# A nanobody interface on a 2'-5' RNA ligase family protein

The target is a 2'-5' RNA ligase family protein from Spirosomataceae, and the sequence used may represent a single domain of it.

Target sequence: MAGVDFGQTDLFGAVPVRCEYYPVLLPDEAGLTEIADIYRLLTDLGVKPSQLTKLSHVSIDGVVCPENDERVTMAIRNFLSTQQPLLIEFSELGYFPGRGGLTLKLGIANSEAIKDFNKEFMTAIGGKVTKLPDLHLTLARYVSSEIWDKMKDTEINLRHCLCSSVAIYKKEYKAKGAYQVSGKVNFGETNF

The binder is a 121-residue nanobody (VHH), numbered sequentially along its chain rather than by an antibody scheme.

Starting design: EVQLVESGGGTVQPGGSLRLSCEVSGTVFFIDQVGWDRQAPGKQRELVATIILEIFEYYADSVKGRFAISRDKDKNTVYLEMNNLKPEDTAVYYCDVSGPDPFGDGPIKSWGQGTQVTVSS

Predicted starting complex, target first:
């Protein structure tokens, strides 16, 4: 075997395929209710349901490792069992340029707390820590500038939410195509 | 892969009711959006109803108050209850599901073969 085989092999001596595993932070039910109210405002203005984000989340860093969903999920569970749900404080409504229109998002005002959490999380699971320069929660894609002009002056009441779980996005390393969800893990309830 | 099997279509008189079912099977464990579309002969496919975020329900104006979408996660089944049916509701009805799209690559979306609903004139 080439020098790239430094660890695990399967039952038949083959090296497992490498995968990307990205935990993403999921709002709790109260947060989802508030986000659904924003979705109603957007659809009232003409945003189509197909443009809305289907799983509301905040993306952070992840890990690239040999495929082993159970091991990765367990590592995430072990870390999160020691953690309280994470407070997200939102800043103003904004947008990113995107394909075919604007991507509407909520910015994150307490981004340094989220980056600190990310650093501990990635250390615990063997992930790579990046700068995370634009932490956000995406609301909708392909939004026209006309709709944005109406939304930018609309008062949004969602100021914060708790993230009480993560979804684990998985893809074969360097493969093309969409991510799949390989697991979902709750934060610890209150105590160990 | 995801497989979707619609059932419950048929022929009814105007004012009648039908309940469509869509059984979801396969390897997708986390489905974040479910929906129903329809296509009448010679017309474009149109959205009928969808559930997003588990709790956000959206209906086309033409069916509001008459149709209700629901999901039974334990049975991996999506329903469309259709009441006060009209001849213009005649179409093939398709169930669809989507997974999440965290990086903007486009969600994995799947649809079934469809089930015919005919409202006699």
């Amino acid at each position: 075997m080439a020098g790239v085989d430094f660890g695990q092999t399967d039952l038949f001596g083959a090296v497992p395929v490498r995968c990307e595993y990205y935990p993403v932070l999921l709002p709790d039910e109260a947060g989802l209710t508030e986000i659904a109210d924003i979705y109603r405002l957007l659809t009232d203005l003409g945003v189509k349901p197909s443009q809305l984000t289907k799983l509301s989340h905040v993306s952070i860093d992840g890990v690239v490792c040999p495929e082993n969903d159970e091991r990765v999920t367990m590592a995430i569970r072990n870390f999160l069992s020691t953690q309280q749900p994470l407070l997200i404080e939102f800043s103003e409504l904004g947008y990113f340029p995107g394909r075919g229109g604007l991507t509407l998002k909520l910015g994150i005002a307490n981004s340094e707390a989220i980056k600190d959490f990310n650093k501990e999380f990635m250390t615990a699971i063997g992930g790579k820590v990046t700068k995370l320069p634009d932490l956000h929660l995406t609301l909708a894609r392909y939004v026209s500038s006309e709709i944005w002009d109406k939304m930018k002056d609309t008062e949004i009441n969602l100021r914060h939410c708790l993230c009480s779980s993560v979804a684990i996005y998985k893809k074969e390393y360097k493969a093309k195509g969409a991510y799949q969800v390989s697991g979902k893990v709750n934060f610890g309830e209150t105590n160990f | 892969e995801v497989q979707l099997v619609e059932s419950g279509g048929g022929t009814v008189q105007p004012g009648g009711s039908l309940r469509l079912s869509c059984e979801v099977s396969g390897t997708v464990f986390f489905i974040d959006q479910v929906g129903w579309d329809r296509q009448a002969p010679g017309k474009q496919r149109e959205l009928v109803a969808t559930i997003i975020l588990e709790i956000f329900e959206y209906y086309a104006d033409s069916v509001k108050g008459r149709f209700a979408i629901s999901r039974d996660k334990d049975k991996n089944t999506v329903y469309l209850e259709m009441n006060n049916l009209k001849p213009e509701d005649t179409a093939v009805y398709y169930c669809d599901v989507s997974g999440p799209d965290p990086f903007g690559d486009g969600p994995i979306k799947s649809w079934g073969q469809g089930t015919q609903v005919t409202v006699s004139s």

The site on the target spans a helical face from L32 to T43, a loop from P49 to H57, and a strand-and-loop surface that includes Y22, Y169, Y179 and V181. Initially, the nanobody's CDR2 covers the helix and part of the loop, CDR1 reaches the loop and strands, and CDR3 lies against the tyrosines. Nothing here is measured: both the structures and the changes in binding are model predictions. Each design mutates the current lead, at first the starting nanobody, and is compared with it.

## The outer helix and the strand surface

The first design combines F30G, I55Y and G104D. Binder F30 lies against target V181, G183 and K184, I55 against target L32, T33 and A36, and G104 grazes target R141. Predicted affinity decreases sharply. G30 has no stable contact, Y55 hydrogen-bonds to target E29 and the R40 backbone, and D104 to target T53 and the R141 backbone. The salt bridge from binder D105 to target K171 disappears. With gains and losses mixed, the contacts identify no single cause.

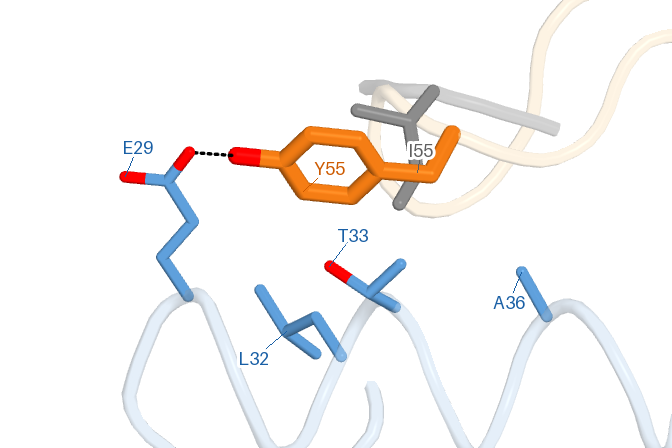
I55Y beside target E29, L32, T33 and A36, with the old side chain gray, the new one orange and target residues blue. Dashes in these pictures mark polar contacts in a single prediction; only those that persist from model to model count as bonds in the text.

The next design pairs F30G, again removing the ring near target V181, with P100Y, replacing a proline that touches target Y169 and V181. Predicted affinity increases, and both mutations enter the current lead. G30 only brushes V181, while Y100 reaches target T53, K54 and L55. Binder D101 now meets target A178 and Y179, hydrogen-bonding to the latter's backbone. CDR3 plausibly fits better by engaging both surfaces, although neither mutation is tested alone.

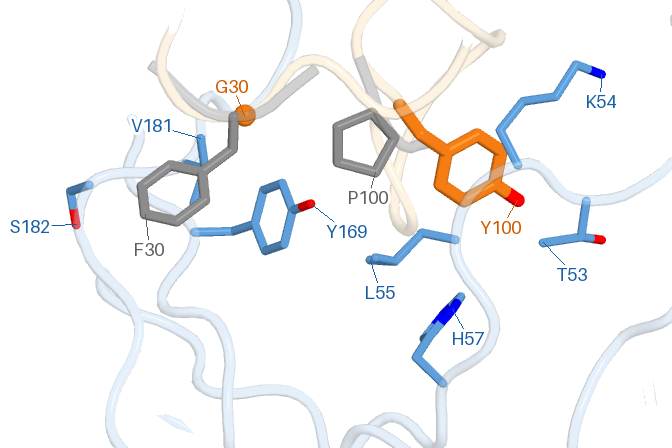
P100Y and F30G near target T53, K54, L55, Y169 and V181.

## The central loop and its borders

Y58I and Y100L exchange two tyrosines for aliphatic residues. Binder Y58 rests on target T43 and P49, and Y100 on target T53, K54 and L55. The result is a large decrease in predicted affinity. I58 loses T43, L100 loses T53, and the nanobody shifts, pulling binder D32 and Q33 off target K54. The shorter side chains may not span these surfaces.

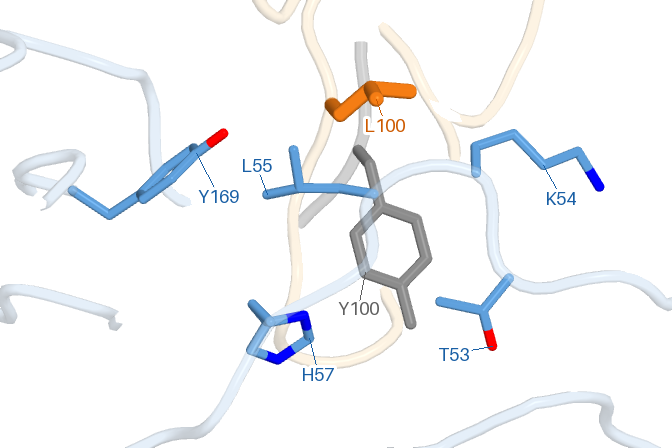
Y100L beside target T53, K54 and L55.

At the same two tyrosines, Y58V and Y100F shorten one side chain and remove the other's hydroxyl. Again predicted affinity decreases steeply. F100 retains the tyrosine's partners, whereas V58 misses target T43, and binder L47 and T50 leave target P49. This suggests position 58 as the likelier source of the loss.

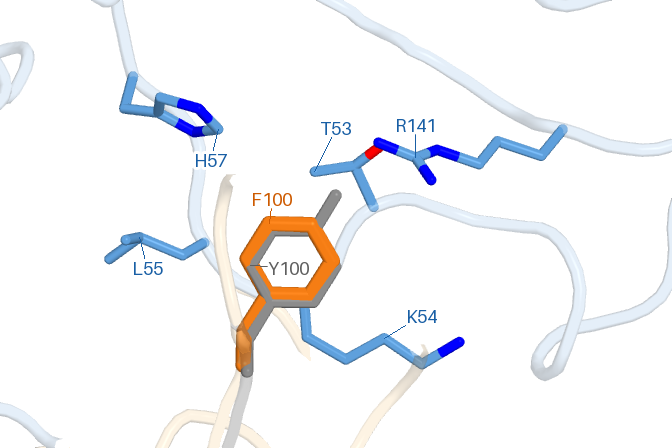
Y100F beside target T53, K54, L55 and H57.

L53I alters a leucine touching target I35, Y39 and S56, while Y100P restores proline in place of the tyrosine on the central loop. Predicted affinity is essentially unchanged, so the current lead stands. I53 trades S56 for target A36 and forms a backbone hydrogen bond with target K54. P100 returns to target Y169 and V181, and binder D101 loses its contacts. Gains in CDR2 may offset losses in CDR3.

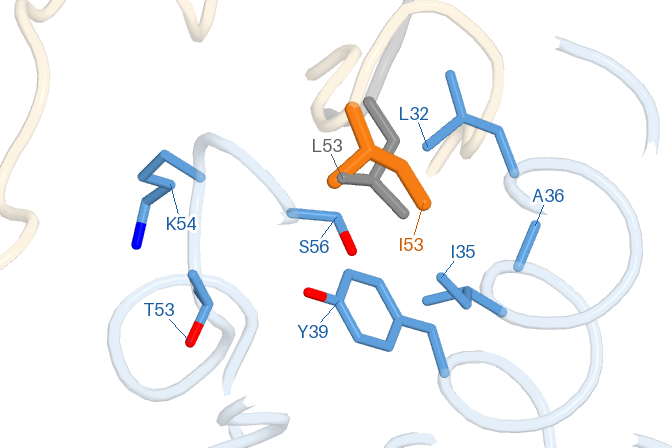
L53I among target I35, A36, Y39, K54 and S56.

L53I is next combined with Q33D and P102I. Besides the leucine on the helix, these replace binder Q33, against target K54, and P102, against target H57 and Y169. A marked decrease in predicted affinity follows. D33 stays by K54 without a salt bridge, and I53 again reaches target A36. I102 exchanges H57 for target Y179, while binder F103 leaves target Y22. Proline may be needed to shape the CDR3 tip.

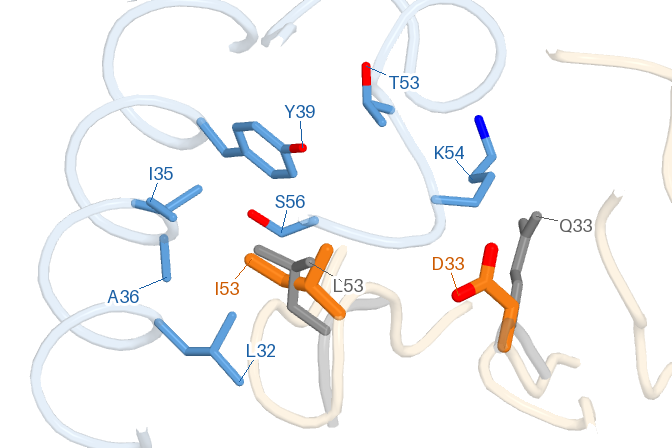
L53I and Q33D near target I35, A36, Y39 and K54.

## The helical face and the tyrosine cluster

I55L, F56W and F103V alter both ends of the interface. Binder I55 touches target L32, T33 and A36; F56 sits among target A36, Y39, R40, T43 and L52; and F103 meets target Y22, V24 and Y179. Predicted affinity decreases greatly, and the complex cannot be modelled reliably. Tryptophan could be too bulky and valine too small, but no dependable contacts support either explanation.

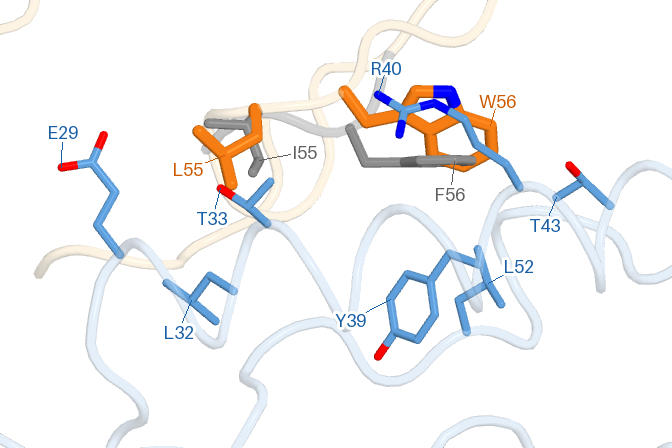
F56W and I55L with target L32, T33, Y39, R40, T43 and L52.

Another design joins L53I, at the helix, to D101G and F103P. Binder D101 bonds to the backbone of target Y179, and F103 lies in the tyrosine cluster. Here predicted affinity decreases. I53 contacts target I35, A36, Y39 and K54, but G101 only skims target Y169 and Y179, and P103 moves to target R141. Losing both the hydrogen bond and the aromatic packing probably outweighs any benefit at the helix.

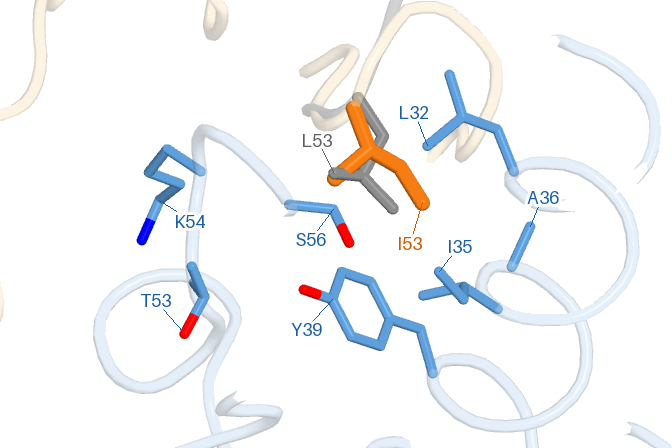
L53I with target I35, A36, Y39 and K54.

F56I and Y100T put β-branched residues in place of the rings on the target's helix and central loop. Predicted affinity shows a large decrease, with no trustworthy placement of the nanobody. Reduced packing area is a plausible cause, though the two mutations cannot be separated.

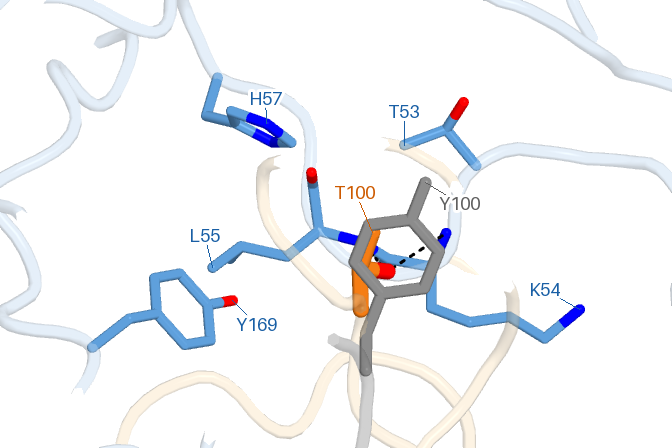
Y100T near target T53, K54, L55 and H57.

G30M adds a side chain where glycine brushes target V181, and D101I replaces the aspartate against target A178 and Y179. The pair brings a strong decrease in predicted affinity. M30 reaches target L55 and V181, but I101 finds no lasting partner, and binder Y100 loses target T53. Isoleucine's side chain cannot hydrogen-bond, which may leave CDR3 less well anchored.

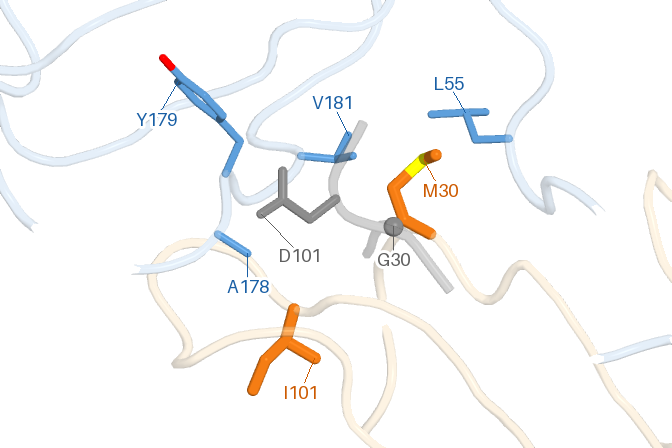
G30M and D101I near target L55, A178, Y179 and V181.

Y58L and P102A replace the tyrosine on target T43 and P49 and the proline on target H57 and Y169. Predicted affinity decreases substantially, and the binding geometry becomes uncertain. The loss agrees with earlier substitutions at both positions but cannot be assigned to either.

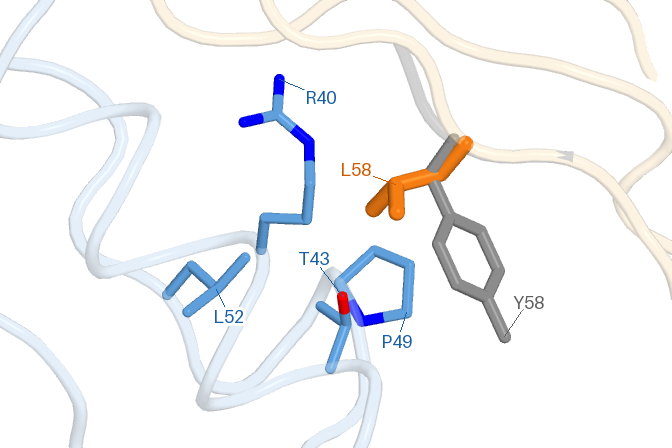
Y58L near target R40, T43, P49 and L52.

## The helix edge and the flanks of CDR3

L53I and I55Y now come together with D105G. Binder L53 touches target I35, Y39 and S56, I55 covers target L32, T33 and A36, and D105 only grazes target R141. Predicted affinity increases, and the current lead takes all three mutations. I53 adds target A36 and K54, while Y55 extends to target E29 and makes a backbone hydrogen bond to target R40. G105 makes little contact, but binder P102 gains target L55 and F103 gains target Y169. Glycine may let CDR3 settle more closely. Both CDR2 mutations also occur in weaker designs, so their value may depend on context.

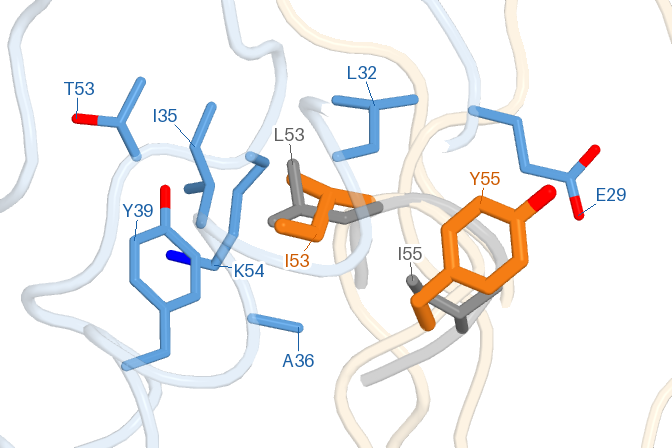
L53I and I55Y with target E29, L32, I35, A36, Y39 and K54.

G99F and P107T alter two CDR3 residues with no persistent target contact. With this pair, predicted affinity increases, and both are carried forward. Neither new residue engages the target steadily, while binder D32 loses target L55 and I53 loses target K54. The contacts do not explain the gain; an effect on loop conformation is one possibility.

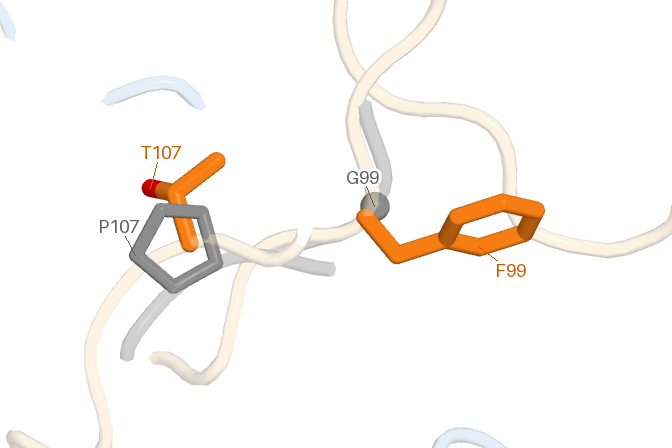
P107T and G99F, with no target residue close enough to be drawn.

## The CDR2 core and the CDR3 tip

Q33W enlarges the residue beside target K54, and F56V shrinks the one between target A36, Y39, R40, T43 and L52. Predicted affinity decreases heavily, and no reliable arrangement emerges. Valine may underfill the space, although crowding by tryptophan could also contribute.

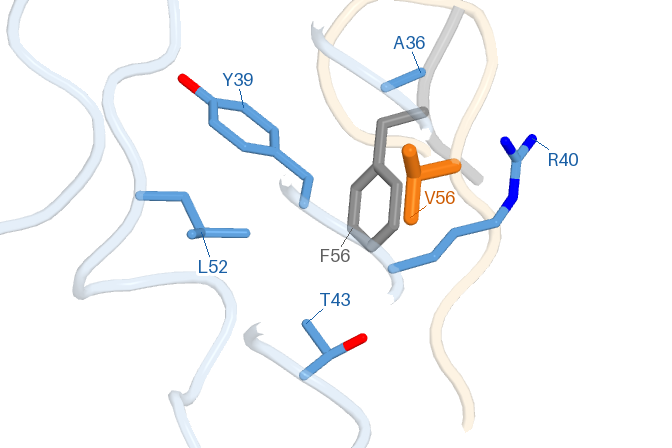
F56V among target A36, Y39, R40, T43 and L52.

I53D introduces a charge against target I35, A36 and Y39, while Y58I replaces the ring on target T43 and P49. The decrease in predicted affinity is large. D53 hydrogen-bonds to target Y39 and S56 but leaves I35 and A36, and I58 again misses T43. The new bonds probably fail to repay the lost nonpolar packing and the cost of desolvating a carboxylate.

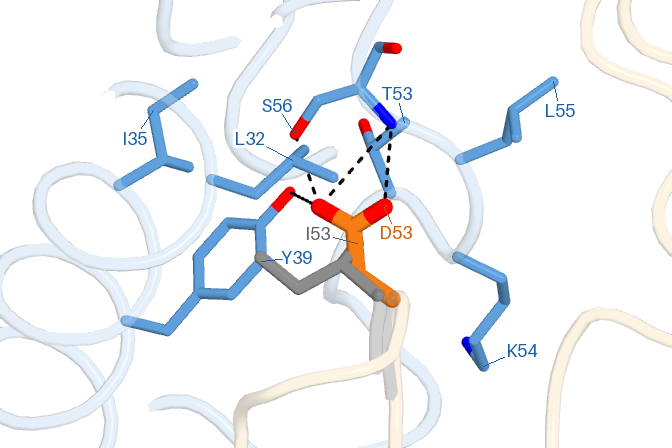
I53D near target I35, Y39, K54, L55 and S56.

E54A trims a glutamate in marginal contact with target L32, and F56Q replaces the ring on the helical face with an amide. Predicted affinity decreases sharply, leaving the nanobody's position unresolved. Given its much broader contacts, F56 seems the more consequential loss.

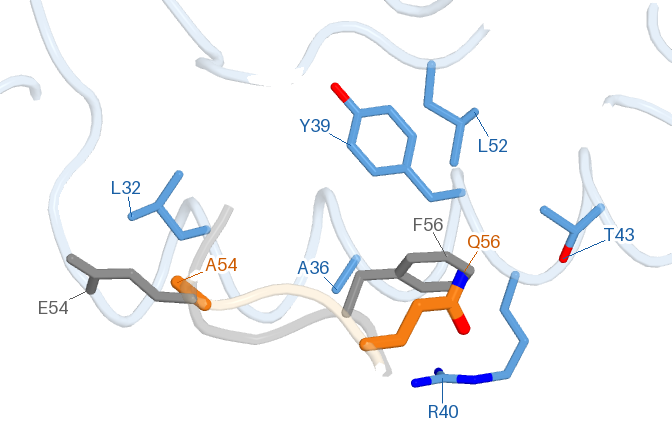
F56Q and E54A near target L32, A36, Y39, R40 and T43.

Q33T, F56I and F103D change the residue beside target K54, the ring on the helix, and the ring against target Y22, V24, Y169 and Y179. Together they produce a large decrease in predicted affinity. T33 in the binder keeps K54, but I56 retains only target A36 and Y39, and D103 only Y179. Both phenylalanines appear to fill surfaces that these smaller residues cannot.

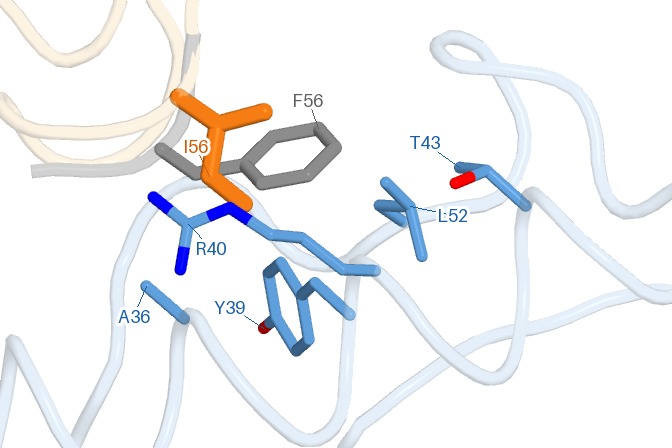
F56I among target A36, Y39, R40, T43 and L52.

Y100R and P102W replace the tyrosine on target T53, K54 and L55 and the proline on target L55, H57 and Y169. Predicted affinity decreases markedly. R100 leaves the central loop and only skims target Y169 and Y179. W102 lies on those tyrosines, while binder F103 loses target Y22 and V24. The bulky indole may displace its neighbour, and arginine may be unwelcome near target K54.

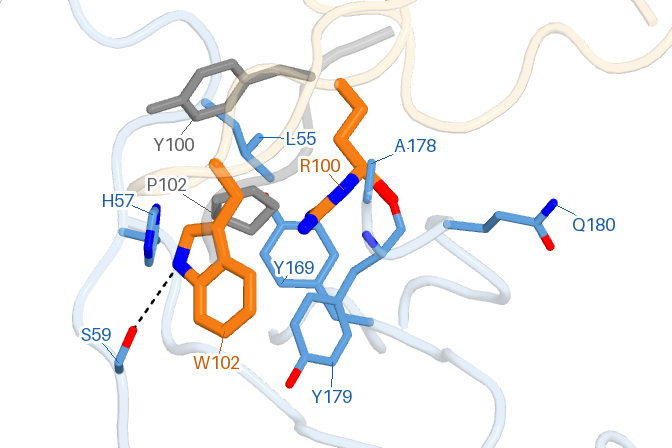
Y100R and P102W near target L55, H57, Y169 and Y179.

## The assembled interface

The best design carries F30G, L53I, I55Y, G99F, P100Y, D105G and P107T. Its predicted affinity is far higher than the starting nanobody's, and its interface is modelled with confidence. Binder F29 now covers target V181, G183 and K184, the patch originally held by F30.

Final design: EVQLVESGGGTVQPGGSLRLSCEVSGTVFGIDQVGWDRQAPGKQRELVATIIIEYFEYYADSVKGRFAISRDKDKNTVYLEMNNLKPEDTAVYYCDVSFYDPFGGGTIKSWGQGTQVTVSS

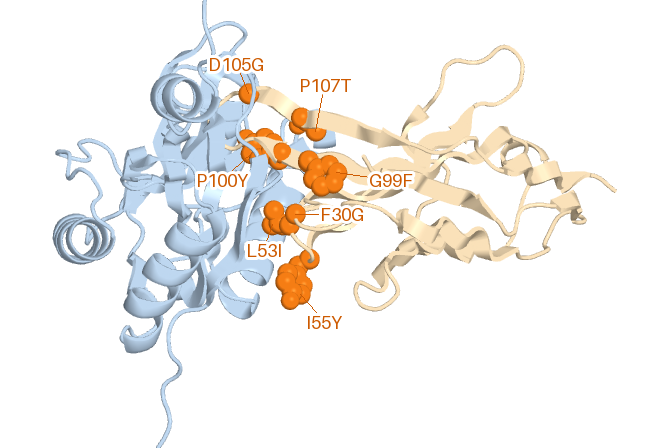
The final complex, with the target pale blue, the binder pale orange and side chains that differ from the start as orange spheres.

Since mutations always come in groups, preferences at single positions remain inferences. On the target's helix, the predictions favor a largely nonpolar CDR2: isoleucine or leucine at binder position 53, phenylalanine at 56, and tyrosine at 58 spanning target T43 and P49. Tyrosine at 55 extends this coverage in a suitable context.

In CDR3, they favor Y100 on the target's central loop, although proline is tolerated alongside L53I. They also favor D101 bonding to the target Y179 backbone, a compact proline at 102, and phenylalanine at 103 in the tyrosine cluster. Binder Q33 is best left beside target K54, and positions 99, 105 and 107 may matter through loop shape. The predictions argue against resizing F56, making Y58 aliphatic, replacing D101, P102 or F103, and trading nonpolar packing at 53 for a charge, even one that brings new hydrogen bonds.